# A minibinder against a Sphingomonas gamma-glutamylcyclotransferase family protein

An arginine stands on a helix at the edge of this site, offering a positive charge beside a patch of leucine, alanine and tyrosine. The target is a gamma-glutamylcyclotransferase family protein from Sphingomonas, and the binder is a helical miniprotein of 69 residues.

Target sequence: MAAKSSRSNGSDLTDPPLRLFAYGTLRDPLVQQRLFGRDLAGKPDALTGYVLASILIGGAIYPILHPGGSGDRVAGTALAVTGNDLAAADAYEGDDYARIAVTLESGRGAFVYVAAGGRE

Starting binder: SMEDAFAQNVFNILMLKLEKAGLDVKNVSDKEVRKILDKIPRAMGVSDEAFIKRIIEKTMKLVKEEKAK

Predicted complex (target, then binder):
Amino acid sequence: MAAKSSRSNGSDLTDPPLRLFAYGTLRDPLVQQRLFGRDLAGKPDALTGYVLASILIGGAIYPILHPGGSGDRVAGTALAVTGNDLAAADAYEGDDYARIAVTLESGRGAFVYVAAGGRE
Amino acid sequence: SMEDAFAQNVFNILMLKLEKAGLDVKNVSDKEVRKILDKIPRAMGVSDEAFIKRIIEKTMKLVKEEKAK
């Protein structure tokens, strides 16, 4: 098998990076180090059409997004991620959140975790 | 091994999830830990049942070491 090298597995030269819009604990460098094994590159950005709300988990309050109107806006960070990072993030966020694809205010495509389905 | 590395990742995720829930692993029964561990590889996209069971057992060794500290 040639060292295919290749290209690899996800060449930075030809594919756009995957992005994850973070507005809660995934912005914390300590969480990133423990979950992803490194600090992630990020750029400030925002998501329109969603409202920032709260969810109680284990006696602490965490942010969660619900659909809103066109005037609603949530500030956060667009993190550069890999498919493996998304797999880890899915496991970390759990059943209270669902991952969806969005277009950020900057025009960047990204994934984001929002309230799962309205179930309680 | 690659399975050991994967189990370490699963362990790290478990510990983060427990912290978020306000729980110390020393205060969570092995039965309850195993329920959480069953979900983590599946959420990461793993469907191979034999692999999942091996990962759970490797991760439980890490959990028991952590409880013993």

That arginine is the target's R34, and the binder faces the site mainly with helix 1. Every structure here, like every gain, loss or tie, is a computed estimate with no measurement behind it. Each candidate mutates the current lead, initially the starting binder, and is compared with it.

## The contact face of helix 1

Problem: I13 rests against target L35, A88 and A91, while M15 grazes target R34. What do I13Y and M15P do?

Solution: The candidate scores far below the current lead, with no reliable pose. Tyrosine may crowd the patch, and proline may disrupt the helix by removing a backbone hydrogen bond.

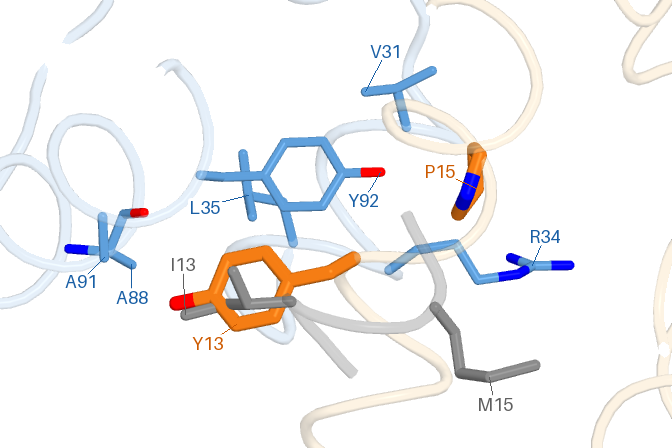
I13Y and M15P near target R34, L35, A88 and A91, with old side chains gray, new ones orange and target residues blue. In every panel, a dashed line is a polar contact in that particular model; the text counts only contacts that most of the models share.

Problem: K20 packs against target I57 and Y62, makes a backbone hydrogen bond to Y62 and forms a salt bridge with E93. A21 brushes target I57 and G58. How do K20I and A21I fare?

Solution: Predicted binding is far worse, and the binder's placement is uncertain. Isoleucine cannot form the salt bridge, one plausible cause.

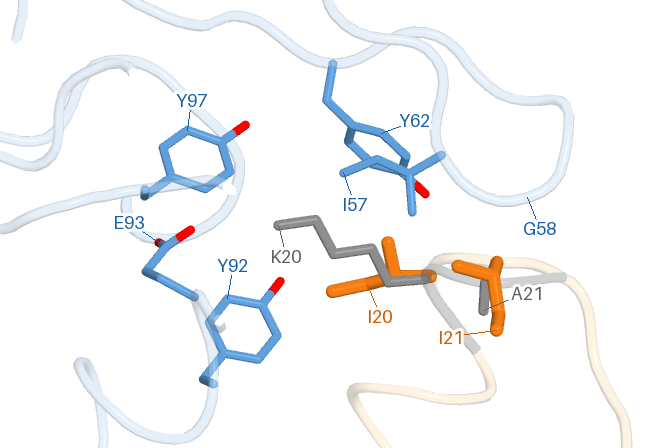
K20I and A21I with target I57, G58, Y62 and E93.

Problem: L16 nestles against target R34, L35 and Y92, next to M15 at the edge. What follows from M15R and L16E?

Solution: This pair scores far below the current lead. No convincing complex emerges, perhaps because glutamate brings charge into a greasy contact while arginine repels target R34.

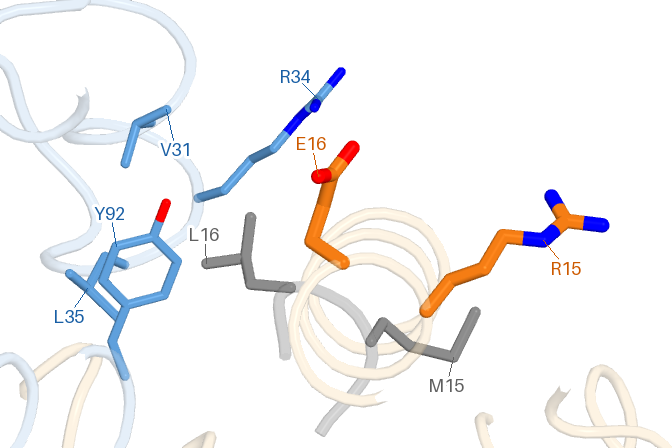
L16E and M15R with target V31, R34, L35 and Y92.

Problem: K17 hydrogen-bonds to the backbone of target A91, and E19 pairs with target R34. What about K17S with E19Y?

Solution: The candidate is predicted to bind far worse and has no dependable pose. Serine is probably too short to reach, and tyrosine lacks glutamate's charge.

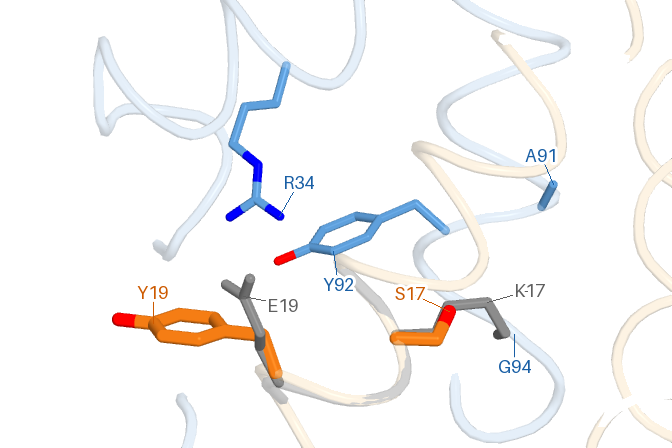
K17S and E19Y with target R34, A91 and Y92.

Problem: M15 skims target R34, and L16 sits against R34, L35 and Y92. What if they trade identities, M15L and L16M?

Solution: The candidate scores about level with the current lead, which stays. L15 still skims R34, and M16 keeps leucine's partners and adds target V31, but K20 loses its backbone hydrogen bond to target Y62. Flexible, nonpolar methionine seems an adequate substitute for leucine.

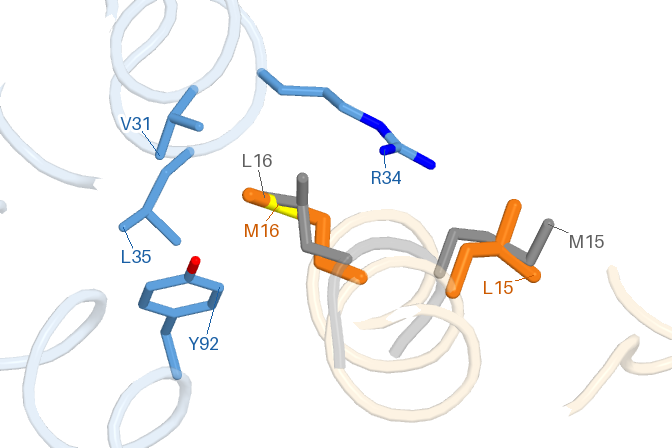
L16M and M15L with target V31, R34, L35 and Y92.

Problem: I13 covers target L35, A88 and A91, and A21 lies lightly on target I57 and G58. What comes of I13V and A21I?

Solution: Far worse binding is predicted, without a settled pose. Valine may underfill the patch, though A21I could also be responsible.

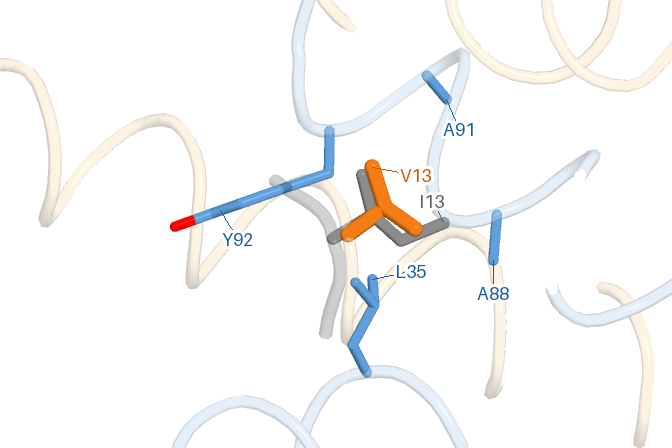
I13V with target L35, A88, A91 and Y92.

## Polar contacts around the patch

Problem: K17 reaches the backbone of target A91, while K39, on helix 2, just meets target D95. How do K17P and K39Y compare?

Solution: They score far below the current lead, leaving the complex ill defined. Proline cannot donate lysine's hydrogen bond and probably distorts helix 1, though tyrosine's share is unknown.

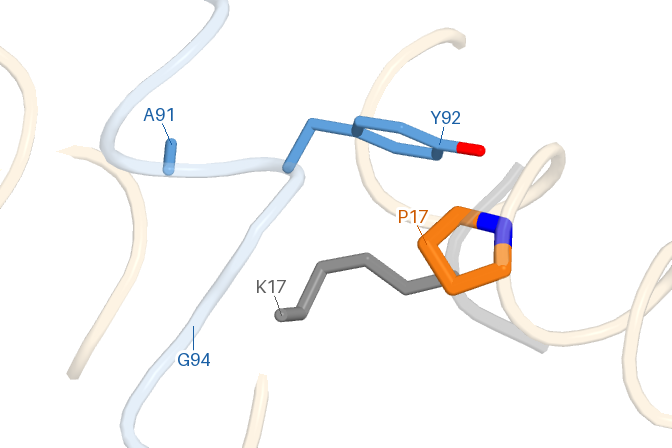
K17P with target A91, Y92 and G94.

Problem: N12 grazes target R34, and K20 spans target I57, Y62 and E93. What happens with N12E and K20E?

Solution: The candidate is predicted to bind far worse, with no trustworthy placement. E20 would face target E93 with a like charge, which may outweigh any attraction between E12 and R34.

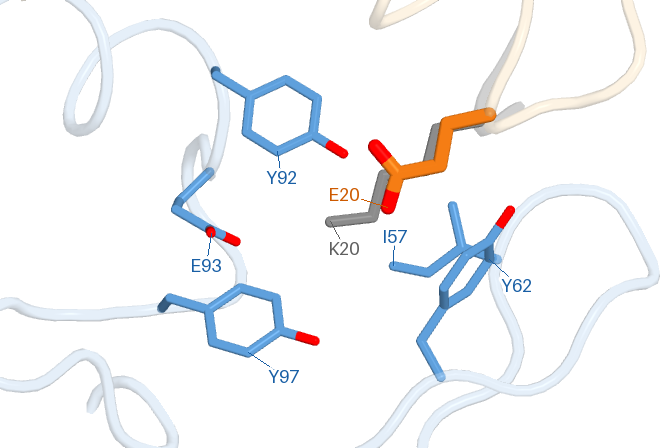
K20E with target I57, Y62, Y92 and E93.

Problem: I13 lies on the patch around target L35, and K20 pairs with target E93. Where do I13V and K20V leave us?

Solution: The score falls far below the current lead's, and no clear pose appears. Both side chains shorten, so lost packing and a lost salt bridge are both plausible.

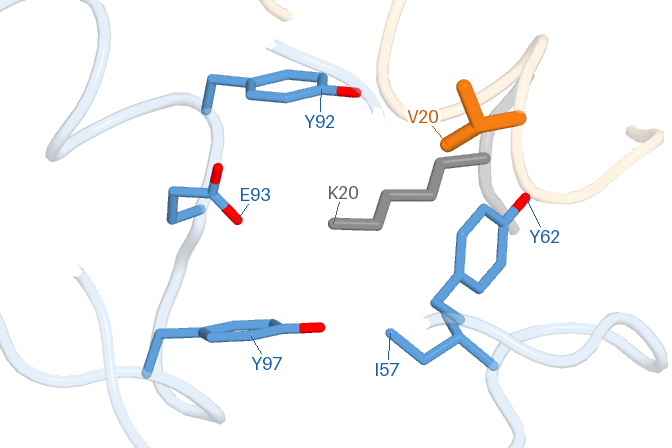
K20V with target I57, Y62, Y92 and E93.

## The rim and the scaffold

Problem: A21 brushes target I57 and G58, while K58, on helix 3, has no regular target partner. What do A21E and K58R bring?

Solution: This candidate is predicted to bind better and becomes the current lead, carrying both mutations forward. E21 touches the same residues just as lightly, and R58 stays clear of the target. The contacts do not explain the gain or assign it to either mutation.

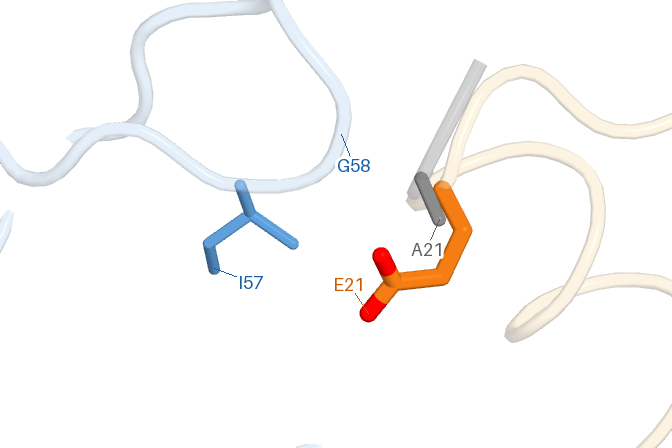
A21E with target I57 and G58.

Problem: V25 in a loop and K35 on helix 2 both lack lasting target contacts. What is the effect of V25I and K35R?

Solution: The candidate scores below the current lead. Neither new residue engages the target, so any cause is probably indirect, perhaps within the binder's fold.

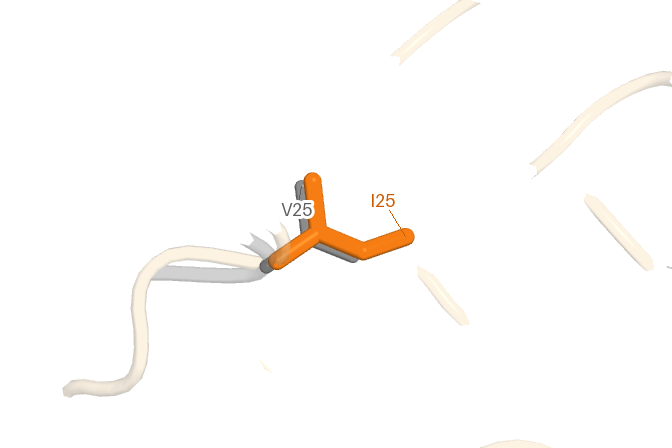
V25I, with no target residue near enough to draw.

## Along helix 1

Problem: I13 meets target L35, A88 and A91, and E19 holds the salt bridge to target R34. How do I13F and E19A perform?

Solution: Binding is predicted to be far worse, and the pose is unresolved. The ring may be too bulky for the patch, and alanine gives up the charge pair.

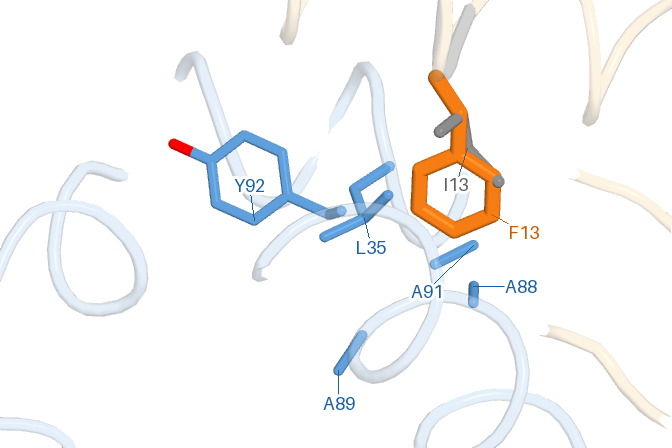
I13F with target L35, A88, A91 and Y92.

Problem: M15 skims target R34. In the current lead, K20 keeps its links to target I57, Y62 and E93, and also packs against Y92 and hydrogen-bonds to its backbone. What about M15I and K20Y?

Solution: The pair scores far below the current lead, with no credible docking. Tyrosine offers packing surface but no positive charge, a likely drawback beside E93.

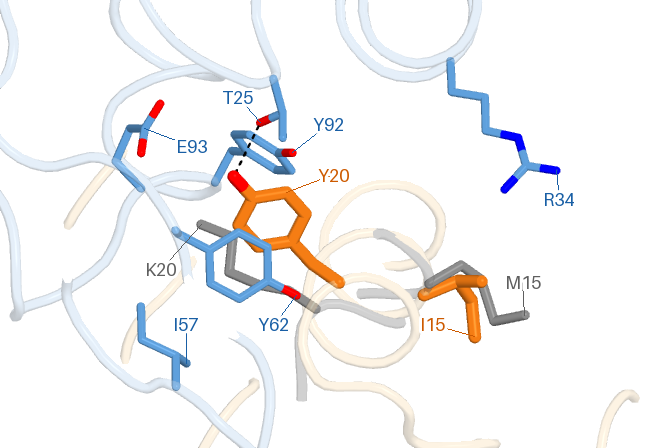
K20Y and M15I with target R34, I57, Y62, Y92 and E93.

Problem: Neither N9, early in helix 1, nor K69, at the chain's end, holds a steady target contact. What do N9Q and K69R change?

Solution: The candidate is predicted to bind far better, and both mutations pass into the new current lead. Q9 lightly touches target L35, N84 and A88, while R69 remains out of contact. Glutamine's extra carbon may extend the interface, but the contact is faint and neither mutation is tested alone.

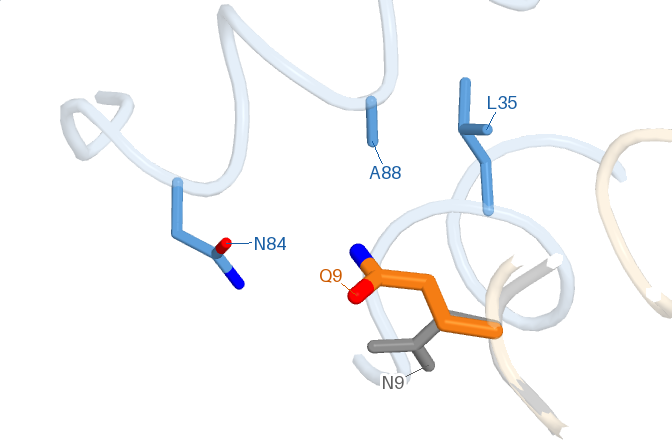
N9Q with target L35, N84 and A88.

Problem: K20 engages target I57, Y62, Y92 and E93, and E21 borders target I57 and G58. What results from K20A and E21Q?

Solution: This candidate scores far below the current lead. A20 keeps the backbone hydrogen bond to Y62 but loses the packing and salt bridge, while Q21 touches what E21 did. That points to the lysine side chain, without excluding a cost from E21Q.

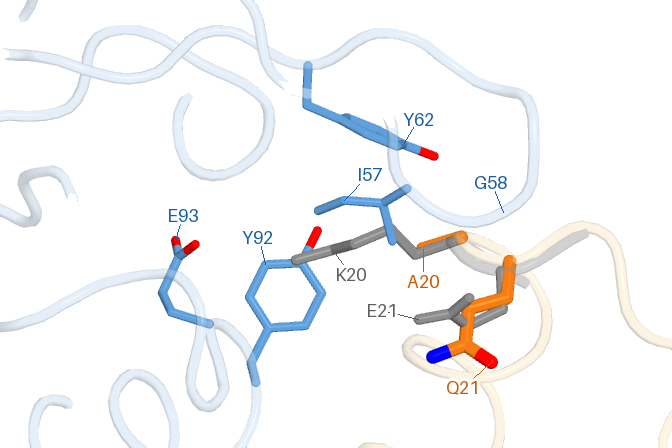
K20A and E21Q with target I57, G58, Y62, Y92 and E93.

Problem: N12 and M15 each only graze target R34. How do N12L and M15S turn out?

Solution: Predicted binding is far worse. L12 and S15 still graze R34, so the contacts offer no explanation. Serine's weaker preference for helices might contribute.

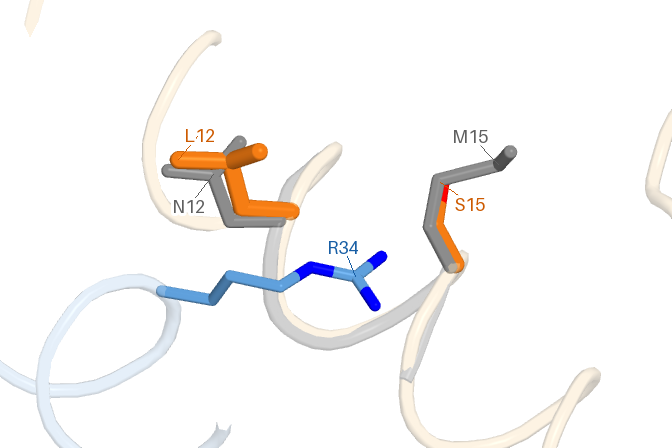
N12L and M15S with target R34.

Problem: I13 and L16 share target L35, with I13 also on A88 and A91, and L16 on R34 and Y92. What do I13F and L16Q do?

Solution: The candidate scores far below the current lead and finds no firm pose. Added bulk at 13 and a polar amide at 16 could each spoil the nonpolar fit.

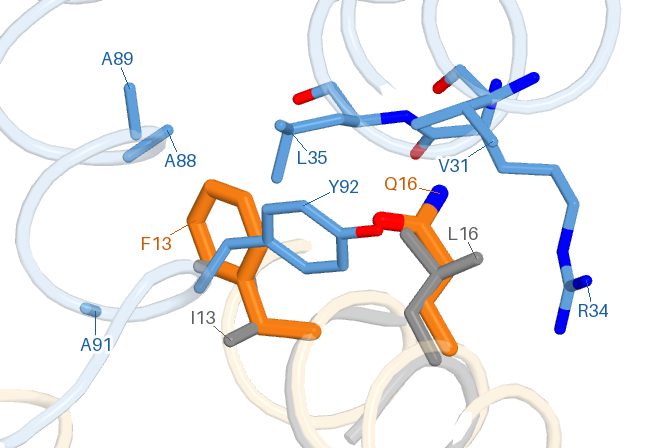
I13F and L16Q with target R34, L35, A88, A91 and Y92.

## The whole interface

The best design carries N9Q, A21E, K58R and K69R. It is predicted to bind far better than the start, with a confidently modelled interface.

Final binder: SMEDAFAQQVFNILMLKLEKEGLDVKNVSDKEVRKILDKIPRAMGVSDEAFIKRIIERTMKLVKEEKAR

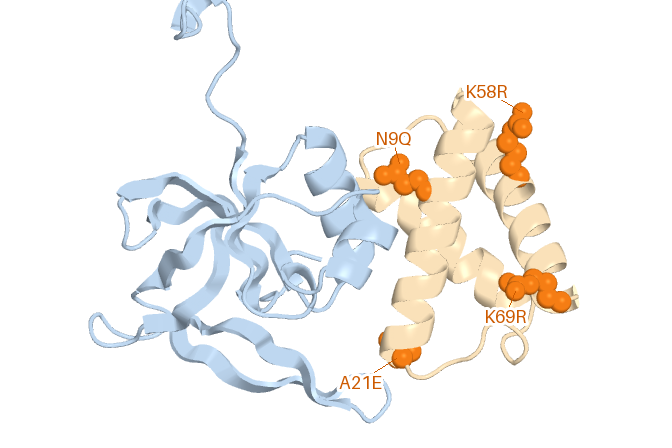
The final complex, with the target pale blue, the binder pale orange and side chains that differ from the start as orange spheres.

Because mutations come in pairs, preferences at single positions are inferences. The predictions favor a nonpolar center: isoleucine at binder position 13 against target L35, A88 and A91, and leucine or methionine at 16 against target R34, L35 and Y92. On helix 2, A43 rests on target A91, and M44 on target A87 and A88.

Around that center, they favor glutamate at 19 for target R34 and lysine at 17 for the target's A91 backbone and Y92. Position 20 appears to need lysine, whose long chain packs against target I57, Y62 and Y92 while its charge meets E93. At the rim, Q9 and E21 belong to the favored design, along with the distant R58 and R69.

The predictions argue against proline in helix 1, aromatic rings or valine at 13, polar side chains at 16, and removing the charges at 17, 19 or 20. They favor keeping these central contacts and making changes at the edges, where even light contacts call for care.